Biochemist: Let's start with the target. It is a putative transcription coactivator from Bilateria, and the chain shown may be only one domain of it. Target sequence: MSFNVGDRVFAKVRGYPPWPARVEDCIGDKSKPKAQKYSVLFYGTYETATLGPKDLFAYKDFKDKYGQQQKRKFFNEGLWEIENNPTVTPPGLGGLAAKLQ

Structural biologist: The site combines three features. Aromatic side chains (Trp19, Phe42, Tyr46, Phe74, Trp80) offer greasy surface, while Glu47, Glu77 and Glu81 bring negative charge, with Lys73 nearby. Alongside runs a loop rich in proline and glycine, roughly Pro90 to Gln101.

Biochemist: The binder is a nanobody, numbered straight along its chain. Starting sequence: QVQLQESGGGLVQAGGSLRLSCAAAGRTDGIIATGWFRQAPGKEREFVGTMTGVFGRTYYADSVKGRFIISRDNAKNTVYLQMNSLKPEDTAVYYCAAGVRVNEFGGVEYYWGQGTQVTVSS

A model of the two together, with the target as the first chain:
Amino acid sequence: MSFNVGDRVFAKVRGYPPWPARVEDCIGDKSKPKAQKYSVLFYGTYETATLGPKDLFAYKDFKDKYGQQQKRKFFNEGLWEIENNPTVTPPGLGGLAAKLQ
Amino acid sequence: QVQLQESGGGLVQAGGSLRLSCAAAGRTDGIIATGWFRQAPGKEREFVGTMTGVFGRTYYADSVKGRFIISRDNAKNTVYLQMNSLKPEDTAVYYCAAGVRVNEFGGVEYYWGQGTQVTVSS
């Protein structure tokens, strides 16, 4: 239900399967847990999004359901990263994504 | 290997518009982001904006927010920079760049275009 920075998750974005991701920030009033938002980093693509808790699924609990290889571009690369290099720091895409910080 | 080619630069009066194109060729299936940078004479290259490769999110430098719009045509492997309300301060050589995922172990390589000149006269 609630998540912490660094948590491994599957994150649901419309039009895409639940995607391997890492929680990067917790946003909102902590006294209202249903209104919490989370900034996530998607493994494989290194894109980010802000999502509510209903779109996040703990990696360990959902690995068997959502962790199957797929044909989607970069999805399988993301599956490898969430298991084998979950602390990857995006390589500083030459300022391409650096302005997100 | 990815080759990037910018086009669409030129001379325009302040307040005008230009649209730049960045055509990608080669092994384009690994592109995870495409972005625009610019370099004015005597200054360091600066970030303008980026578009991510799967979800298509866009990010802009504060100096261009609301004036510049990045879009793409995936069938043509081309990313565009629509520049509106141009100012003399936007005068620069504009470069596109791509980040390319090169293996499943997190390797990323960067490729740059040759640049296109944009000159905004007052």

Structural biologist: In its modelled pose, CDR2 lies along target Tyr16, Trp19 and Glu47, CDR1 sits near Tyr46 and Phe74, and CDR3 reaches Glu81 and the proline-rich loop. Treat every effect on binding here as a prediction: the structures and the outcomes are both computed, not measured.

Biochemist: The starting design is the first reference. Tell me what p.Ile32Trp/p.Thr50Val, one swap in CDR1 and one in CDR2, does to affinity for the target.

Structural biologist: It is predicted to lower it, so the reference stays. Ile32 of the binder nestles against target Tyr46, Phe74 and Leu93. Trp32 keeps the first two but trades Leu93 for Pro91 and Gly92. Thr50 only grazes target Leu96, whereas Val50 rests on Leu93. Perhaps the bulky indole fits this pocket less well than a compact side chain, but the two swaps came together and can't be separated.

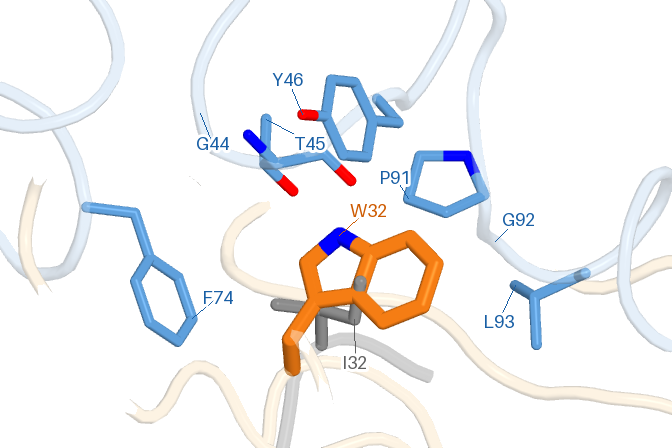
Close-up of p.Ile32Trp, with the old side chain in gray, the new one in orange and target residues in blue, including Tyr46, Phe74, Pro91 and Gly92. Dashes in these pictures mark polar contacts in a single prediction; the text goes by what most predictions agree on, which may be fewer bonds.

Biochemist: Weaker or stronger: the binder with p.Ile32Leu, at that same CDR1 position?

Structural biologist: Stronger, by prediction, and Leu32 joins the reference. Ile32 touches target Tyr46, Phe74 and Leu93; Leu32 holds Tyr46 and Phe74 and meets Thr45 in place of Leu93. Elsewhere, the backbone of binder Ile31 gains a hydrogen bond to target Lys73, and the Arg101 side chain gains one to the backbone of Gly44. Both side chains are greasy and of equal size, so the likely difference is shape.

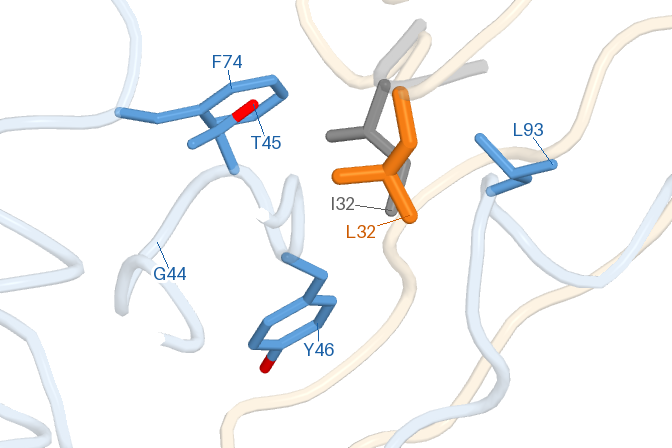
Close-up of p.Ile32Leu beside target Thr45, Tyr46, Phe74 and Leu93.

Biochemist: Tighter or looser binding after p.Gly30Leu/p.Gly53Asn, in CDR1 and CDR2?

Structural biologist: Tighter, the model suggests, and both swaps are carried forward. The contacts don't explain it well. Residue 30 merely grazes target Phe74 as Gly or as Leu. Gly53 lies at the fringe of target Glu47, and Asn53 adds a light touch on Lys73. Some contacts even vanish, among them the Ile31 backbone hydrogen bond to Lys73. Neither swap can claim the credit.

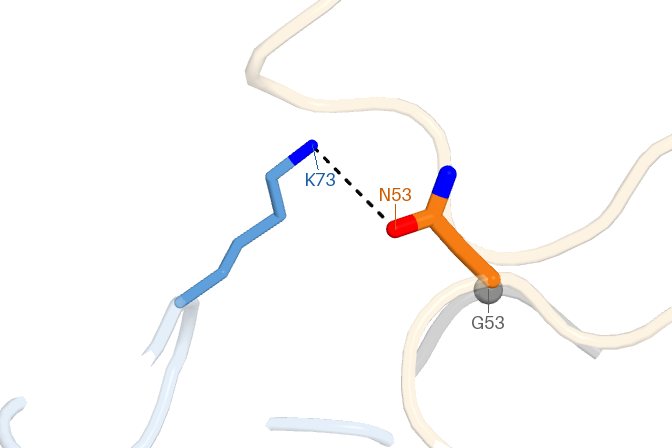
Close-up of p.Gly53Asn and target Lys73.

Biochemist: Position 30 again, now Leu in the reference. Would p.Leu30Arg be considered an affinity-maturing change?

Structural biologist: No, predicted affinity stays flat, and Leu30 remains. Both the old and the new side chain make only slight contact with target Phe74. Trading a greasy side chain for a charged one costs nothing visible, probably because this position sits at the edge of the interface.

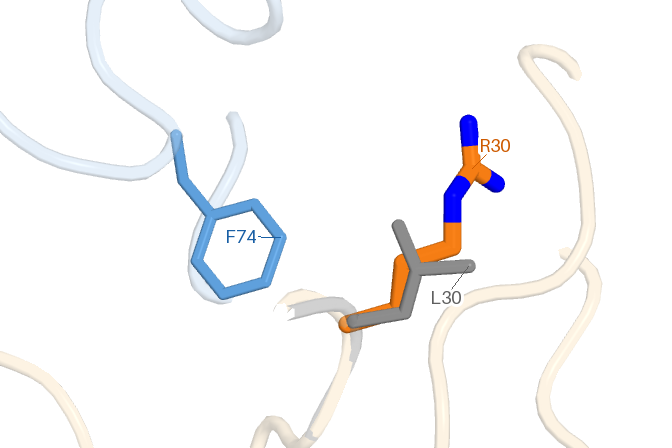
Close-up of p.Leu30Arg near target Phe74.

Biochemist: Is binding to the target enhanced by the p.Phe105Pro variant, in CDR3?

Structural biologist: No, it is essentially unaltered in the prediction, and Phe105 stays. In the current reference, Phe105 makes only marginal contact with target Asn85 and Val88, and Pro105 does the same. A few contacts appear elsewhere, such as binder Tyr110 against target Leu100, without shifting the outcome. The aromatic ring seems to contribute little here.

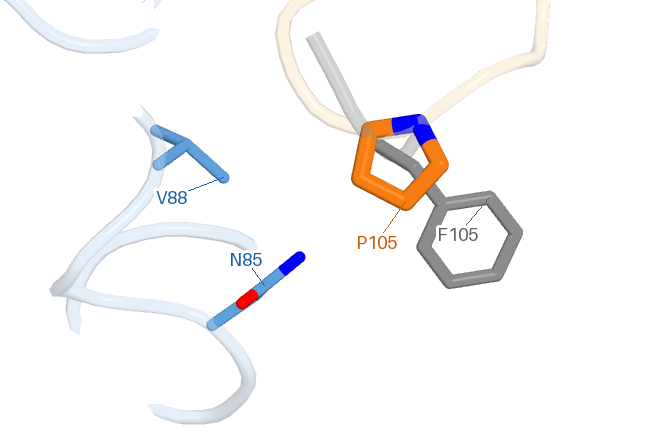
Close-up of p.Phe105Pro near target Asn85 and Val88.

Biochemist: Tell me what p.Gly35Ala, at the end of CDR1, does to affinity for the target.

Structural biologist: It is expected to leave it unchanged, so Gly35 is kept. Both residues only skim target Leu96. The swap adds a single methyl group, and that small addition apparently neither helps nor gets in the way.

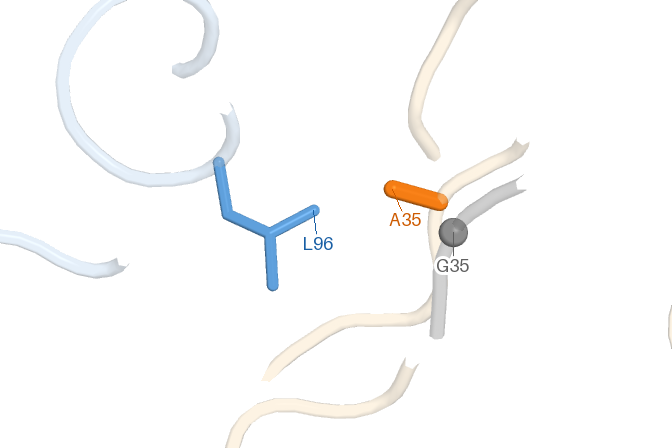
Close-up of p.Gly35Ala near target Leu96.

Biochemist: Weaker or stronger: the binder with p.Thr52Val/p.Phe55Met, both in CDR2?

Structural biologist: Much weaker, by prediction, and the reference is untouched. Thr52 hydrogen-bonds to target Glu47 and lies against it; Val52 keeps the touch, adds Leu93 and loses the hydrogen bond. Phe55 covers target Tyr16, Trp19, Phe42 and Glu47. Met55 retains all of those, along with its backbone hydrogen bond to Glu47, and adds Val13. The lost polar contact may matter, since valine's side chain can't hydrogen-bond, but the pair doesn't show which swap does the damage.

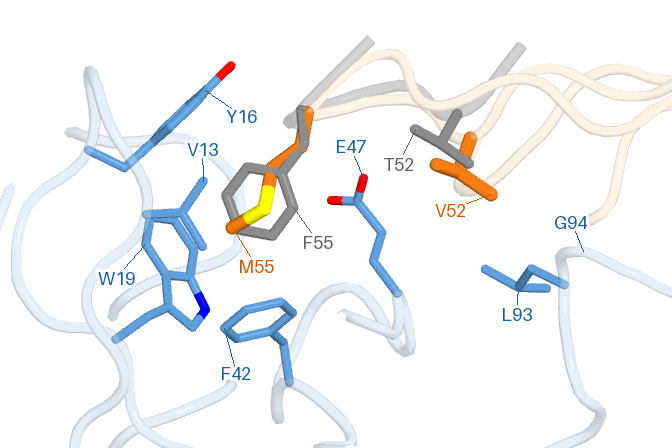
Close-up of p.Thr52Val/p.Phe55Met with target Tyr16, Trp19, Phe42, Glu47 and Leu93 among the residues drawn.

Biochemist: Tighter or looser binding after p.Gly106Ser/p.Tyr110Val, both in CDR3?

Structural biologist: Looser, the prediction says, so Gly106 and Tyr110 stay. Gly106 lies lightly alongside target Tyr46, Val88, Pro90 and Pro91, and Ser106 picks up hydrogen bonds to Tyr46, Glu81 and Asn85. Tyr110 hydrogen-bonds to the backbone of target Leu93 and Gly94 and rests on both; Val110 gives that up and leans on Leu96. Losing the tyrosine's polar contacts could contribute, but this pair can't settle it. New hydrogen bonds on the list don't guarantee a better design.

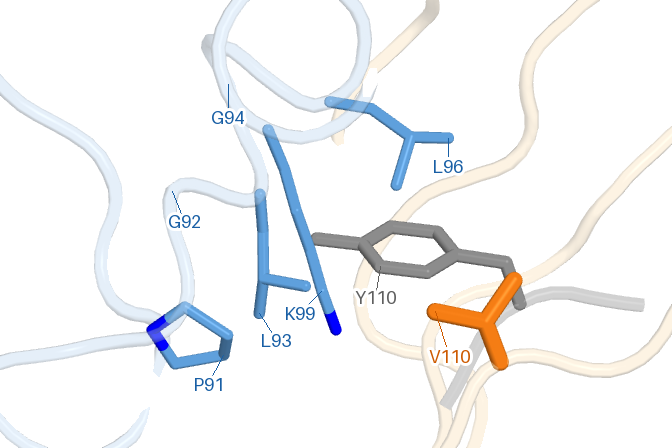
Close-up of p.Tyr110Val with target Leu93, Gly94, Leu96 and Lys99 among the residues drawn.

Biochemist: Would p.Phe105Ser/p.Tyr110Glu, again in CDR3, be considered an affinity-maturing change?

Structural biologist: No, modelled affinity stays flat, and neither swap is kept. Ser105 makes the same faint contact with target Asn85 and Val88 as Phe105 did. Glu110 drops the tyrosine's contacts with Leu93 and Gly94 but forms a salt bridge with target Lys99. That attraction between opposite charges may make up for what is lost.

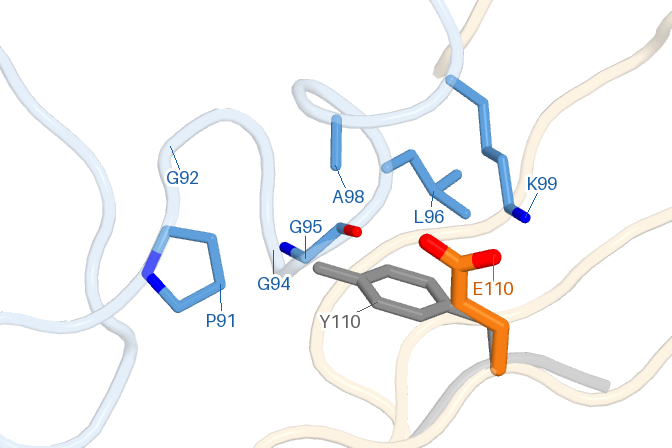
Close-up of p.Tyr110Glu with target Gly94, Leu96 and Lys99 among the residues drawn.

Biochemist: Is binding to the target enhanced by the p.Gly106Pro variant?

Structural biologist: No, it is predicted to be diminished, and Gly106 remains. The glycine has only light contact with target Tyr46, Val88, Pro90 and Pro91. Pro106 sits more firmly against Val88, yet binder Leu32 loses its hold on target Tyr46. The extra bulk may disturb a close fit.

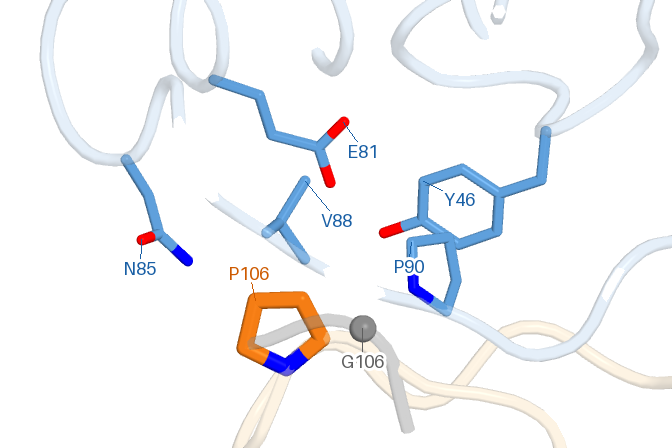
Close-up of p.Gly106Pro with target Tyr46, Glu81, Asn85, Val88 and Pro90.

Biochemist: Tell me what p.Phe105Leu, next door, does to affinity for the target.

Structural biologist: By prediction, it leaves it unchanged, and Phe105 stays. Leu105 skirts target Asn85 and Val88 just as Phe105 does. The framework residue Phe37 gains contact with target Leu100, with no visible benefit. This fits a side chain that hardly takes part in binding.

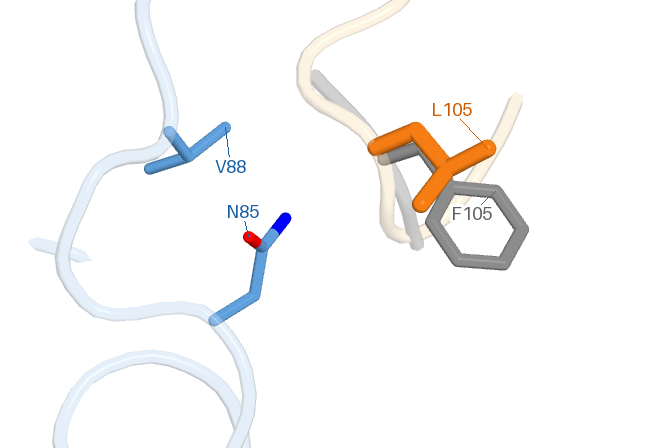
Close-up of p.Phe105Leu near target Asn85 and Val88.

Biochemist: Weaker or stronger: the binder with p.Arg57Phe, in CDR2?

Structural biologist: Stronger, the model predicts, and Phe57 enters the reference beside Leu30, Leu32 and Asn53. The Arg57 side chain hydrogen-bonds to the backbone of target Thr48. Phe57 gives that up and spreads over Glu47, Thr48 and Ala49. Nearby, binder Ala33 now meets target Leu93, and Phe55 reaches Val13. The broad aromatic surface probably outweighs the single polar contact.

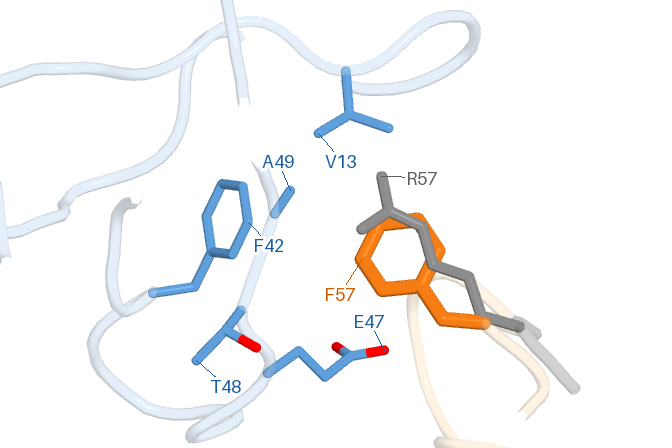
Close-up of p.Arg57Phe with target Val13, Phe42, Glu47, Thr48 and Ala49.

Biochemist: Tighter or looser binding after p.Gly106Val?

Structural biologist: Looser, by prediction, so the glycine is kept. Its light contacts with target Tyr46, Val88, Pro90 and Pro91 disappear, and Val106 finds no lasting partner. Binder Phe105 does settle against target Trp80, but Val54 loses Lys73. A branched side chain may simply be too large for this spot.

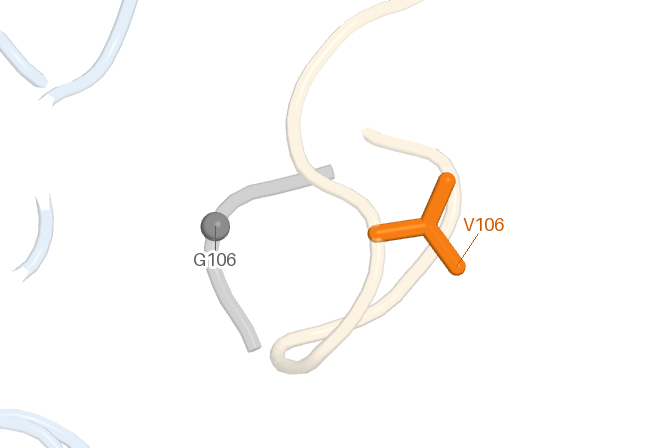
The old binder laid onto the new pose around p.Gly106Val, with no target residue close enough to be drawn.

Biochemist: Would p.Gly106Ser, this time alone, be considered an affinity-maturing change?

Structural biologist: No, it is predicted to erode affinity, and Gly106 stays. Ser106 hydrogen-bonds to target Glu81 and rests on Val88, more than the glycine manages. But the Thr28 backbone loses its hydrogen bond to target Lys73, Ala33 loses Leu93 and Thr50 loses Gly94. Even a small side chain here seems to cost more than its own contacts return.

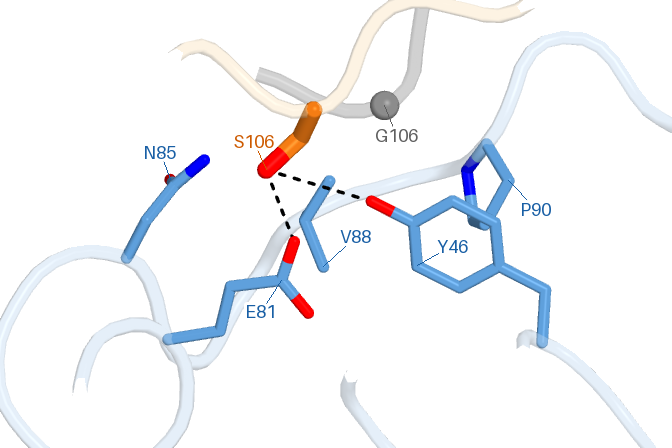
Close-up of p.Gly106Ser with target Tyr46, Glu81, Asn85, Val88 and Pro90.

Biochemist: Is binding to the target enhanced by the p.Ile31Asp/p.Gly56His variant, in CDR1 and CDR2?

Structural biologist: No, the prediction is diminished binding, and neither swap is adopted. Residue 31 skims target Lys73 and Phe74 as Ile or as Asp, and no salt bridge to the lysine appears. Gly56 lies near target Glu47; His56 also comes near Tyr16. Meanwhile, binder Asn53 loses its hydrogen bond to Lys73 and Val54 loses Tyr16. Those losses may explain the drop, though not which swap causes it.

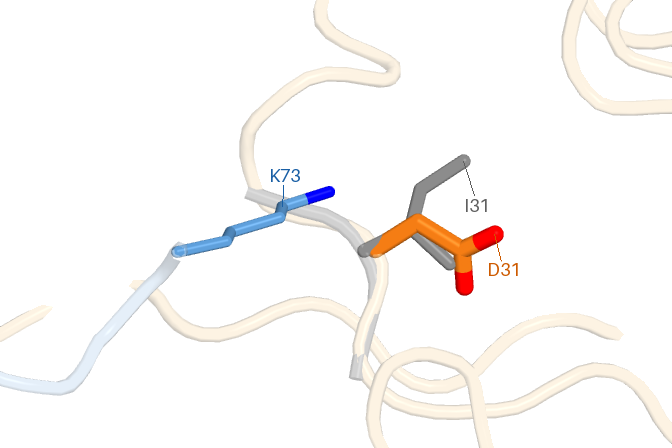
Close-up of p.Ile31Asp near target Lys73.

Biochemist: Tell me what p.Phe57Tyr does to affinity for the target.

Structural biologist: It should leave it unchanged, according to the model, and Phe57 remains. Tyr57 still covers target Glu47 and Ala49 but loses Thr48, and binder Val54 loses Trp19. Since Tyr keeps the aromatic ring, the ring is probably what counts, with the added hydroxyl bringing no gain.

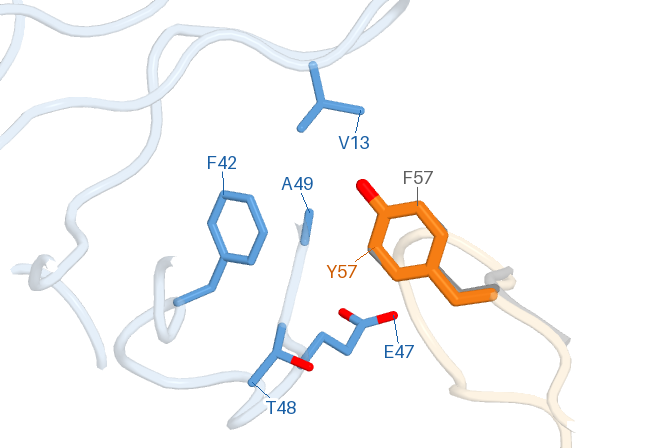
Close-up of p.Phe57Tyr with target Val13, Phe42, Glu47, Thr48 and Ala49.

Biochemist: Weaker or stronger: the binder with p.Phe57Leu/p.Gly106Phe?

Structural biologist: Much weaker, by prediction, so both original residues stay. Phe57 covers target Glu47, Thr48 and Ala49, while Leu57 only brushes the first two. Phe106 gains Asn85 and Val88, but binder Glu104 loses Trp80 and Phe55 loses Val13. Losing one aromatic ring and crowding the glycine position could both hurt; their shares are unknown.

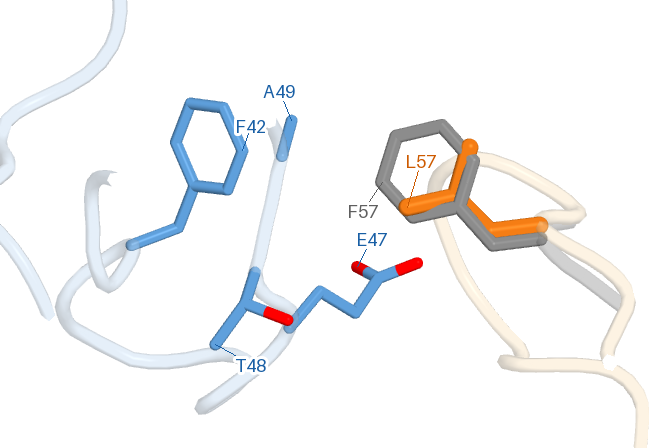
Close-up of p.Phe57Leu with target Phe42, Glu47, Thr48 and Ala49.

Biochemist: Tighter or looser binding after p.Arg101Met, in CDR3?

Structural biologist: Far looser, in the prediction, and Arg101 is retained. Its side chain hydrogen-bonds to target Tyr46 and to the backbone of Gly44, forms a salt bridge with Glu81, and lies along Phe74 and Glu77. Met101 keeps only greasy contact with Tyr46 and Phe74. Methionine carries no charge to answer the glutamate, which likely explains much of the loss.

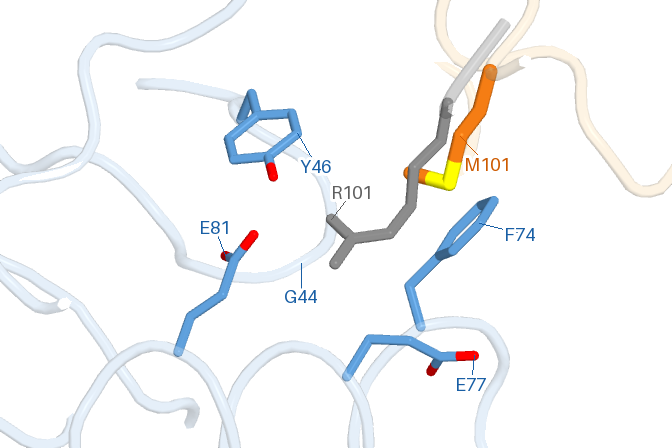
Close-up of p.Arg101Met with target Gly44, Tyr46, Phe74, Glu77 and Glu81.

Biochemist: Would p.Gly106Arg be considered an affinity-maturing change?

Structural biologist: No, it is expected to erode affinity, and the reference keeps Gly106. Despite acidic residues nearby on the target, Arg106 makes no lasting contact. Binder Val54 loses Tyr16 and Trp19, and the Thr28 backbone loses Lys73. Size again looks like the problem.

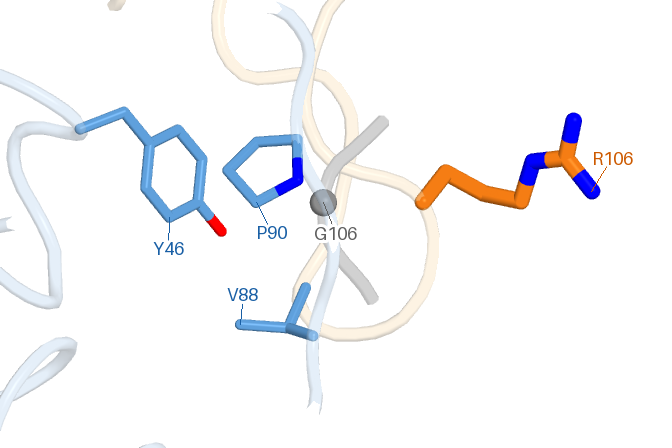
Close-up of p.Gly106Arg with target Tyr46, Val88 and Pro90.

Biochemist: Where does that leave the overall best?

Structural biologist: It is the reference with p.Gly30Leu/p.Ile32Leu/p.Gly53Asn/p.Arg57Phe, predicted to bind far more tightly than the start. Its modelled interface is confident, but whether it really binds is unknown.

Biochemist: Final sequence: QVQLQESGGGLVQAGGSLRLSCAAAGRTDLILATGWFRQAPGKEREFVGTMTNVFGFTYYADSVKGRFIISRDNAKNTVYLQMNSLKPEDTAVYYCAAGVRVNEFGGVEYYWGQGTQVTVSS

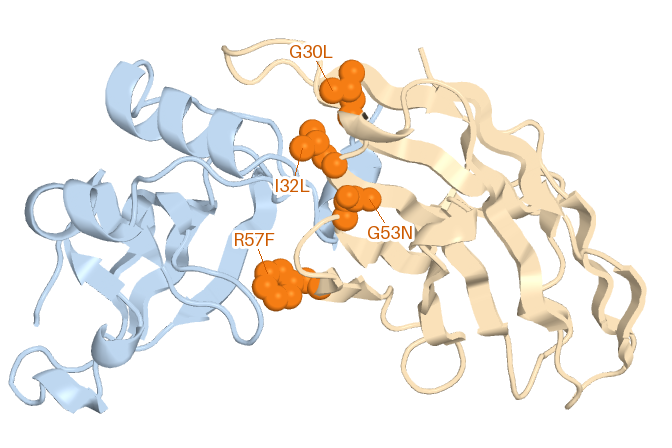
The whole final complex, with the target in pale blue, the binder in pale orange and the side chains that differ from the start as orange spheres.

Biochemist: So what does this target want from a binder?

Structural biologist: The predictions favor a positive charge at 101, where Arg answers target Glu81 and also engages Tyr46; the swap to Met is among the costliest. They favor an aromatic at 57 over target Glu47 to Ala49, with Phe and Tyr about equal. Leu looks poor there, but was tried only alongside Phe106. At 32, a compact greasy side chain suits the Tyr46 and Phe74 pocket, and Leu beats Ile. Trp came out worse, though paired with Val50.

Biochemist: And what should be left alone or avoided?

Structural biologist: Keep Gly106: Pro, Val, Ser and Arg each lower predicted affinity on their own, even when they gain contacts. Keep Thr52 and Phe55 together, since changing both is very costly and the blame is unassigned. Val54, never varied, sits among target Tyr16, Trp19 and Phe74, so it is sensible to preserve it. Positions 30, 35 and 105 look forgiving. Position 110 is unsettled: Glu is tolerated alongside Ser105, while Val was tried only with Ser106, which is harmful by itself. Asn53 arrived with Leu30, so its own value remains open, as do the separate effects of Asp31 and His56. Above all, judge a swap by what it does to the whole interface, not by the contacts it adds at one position.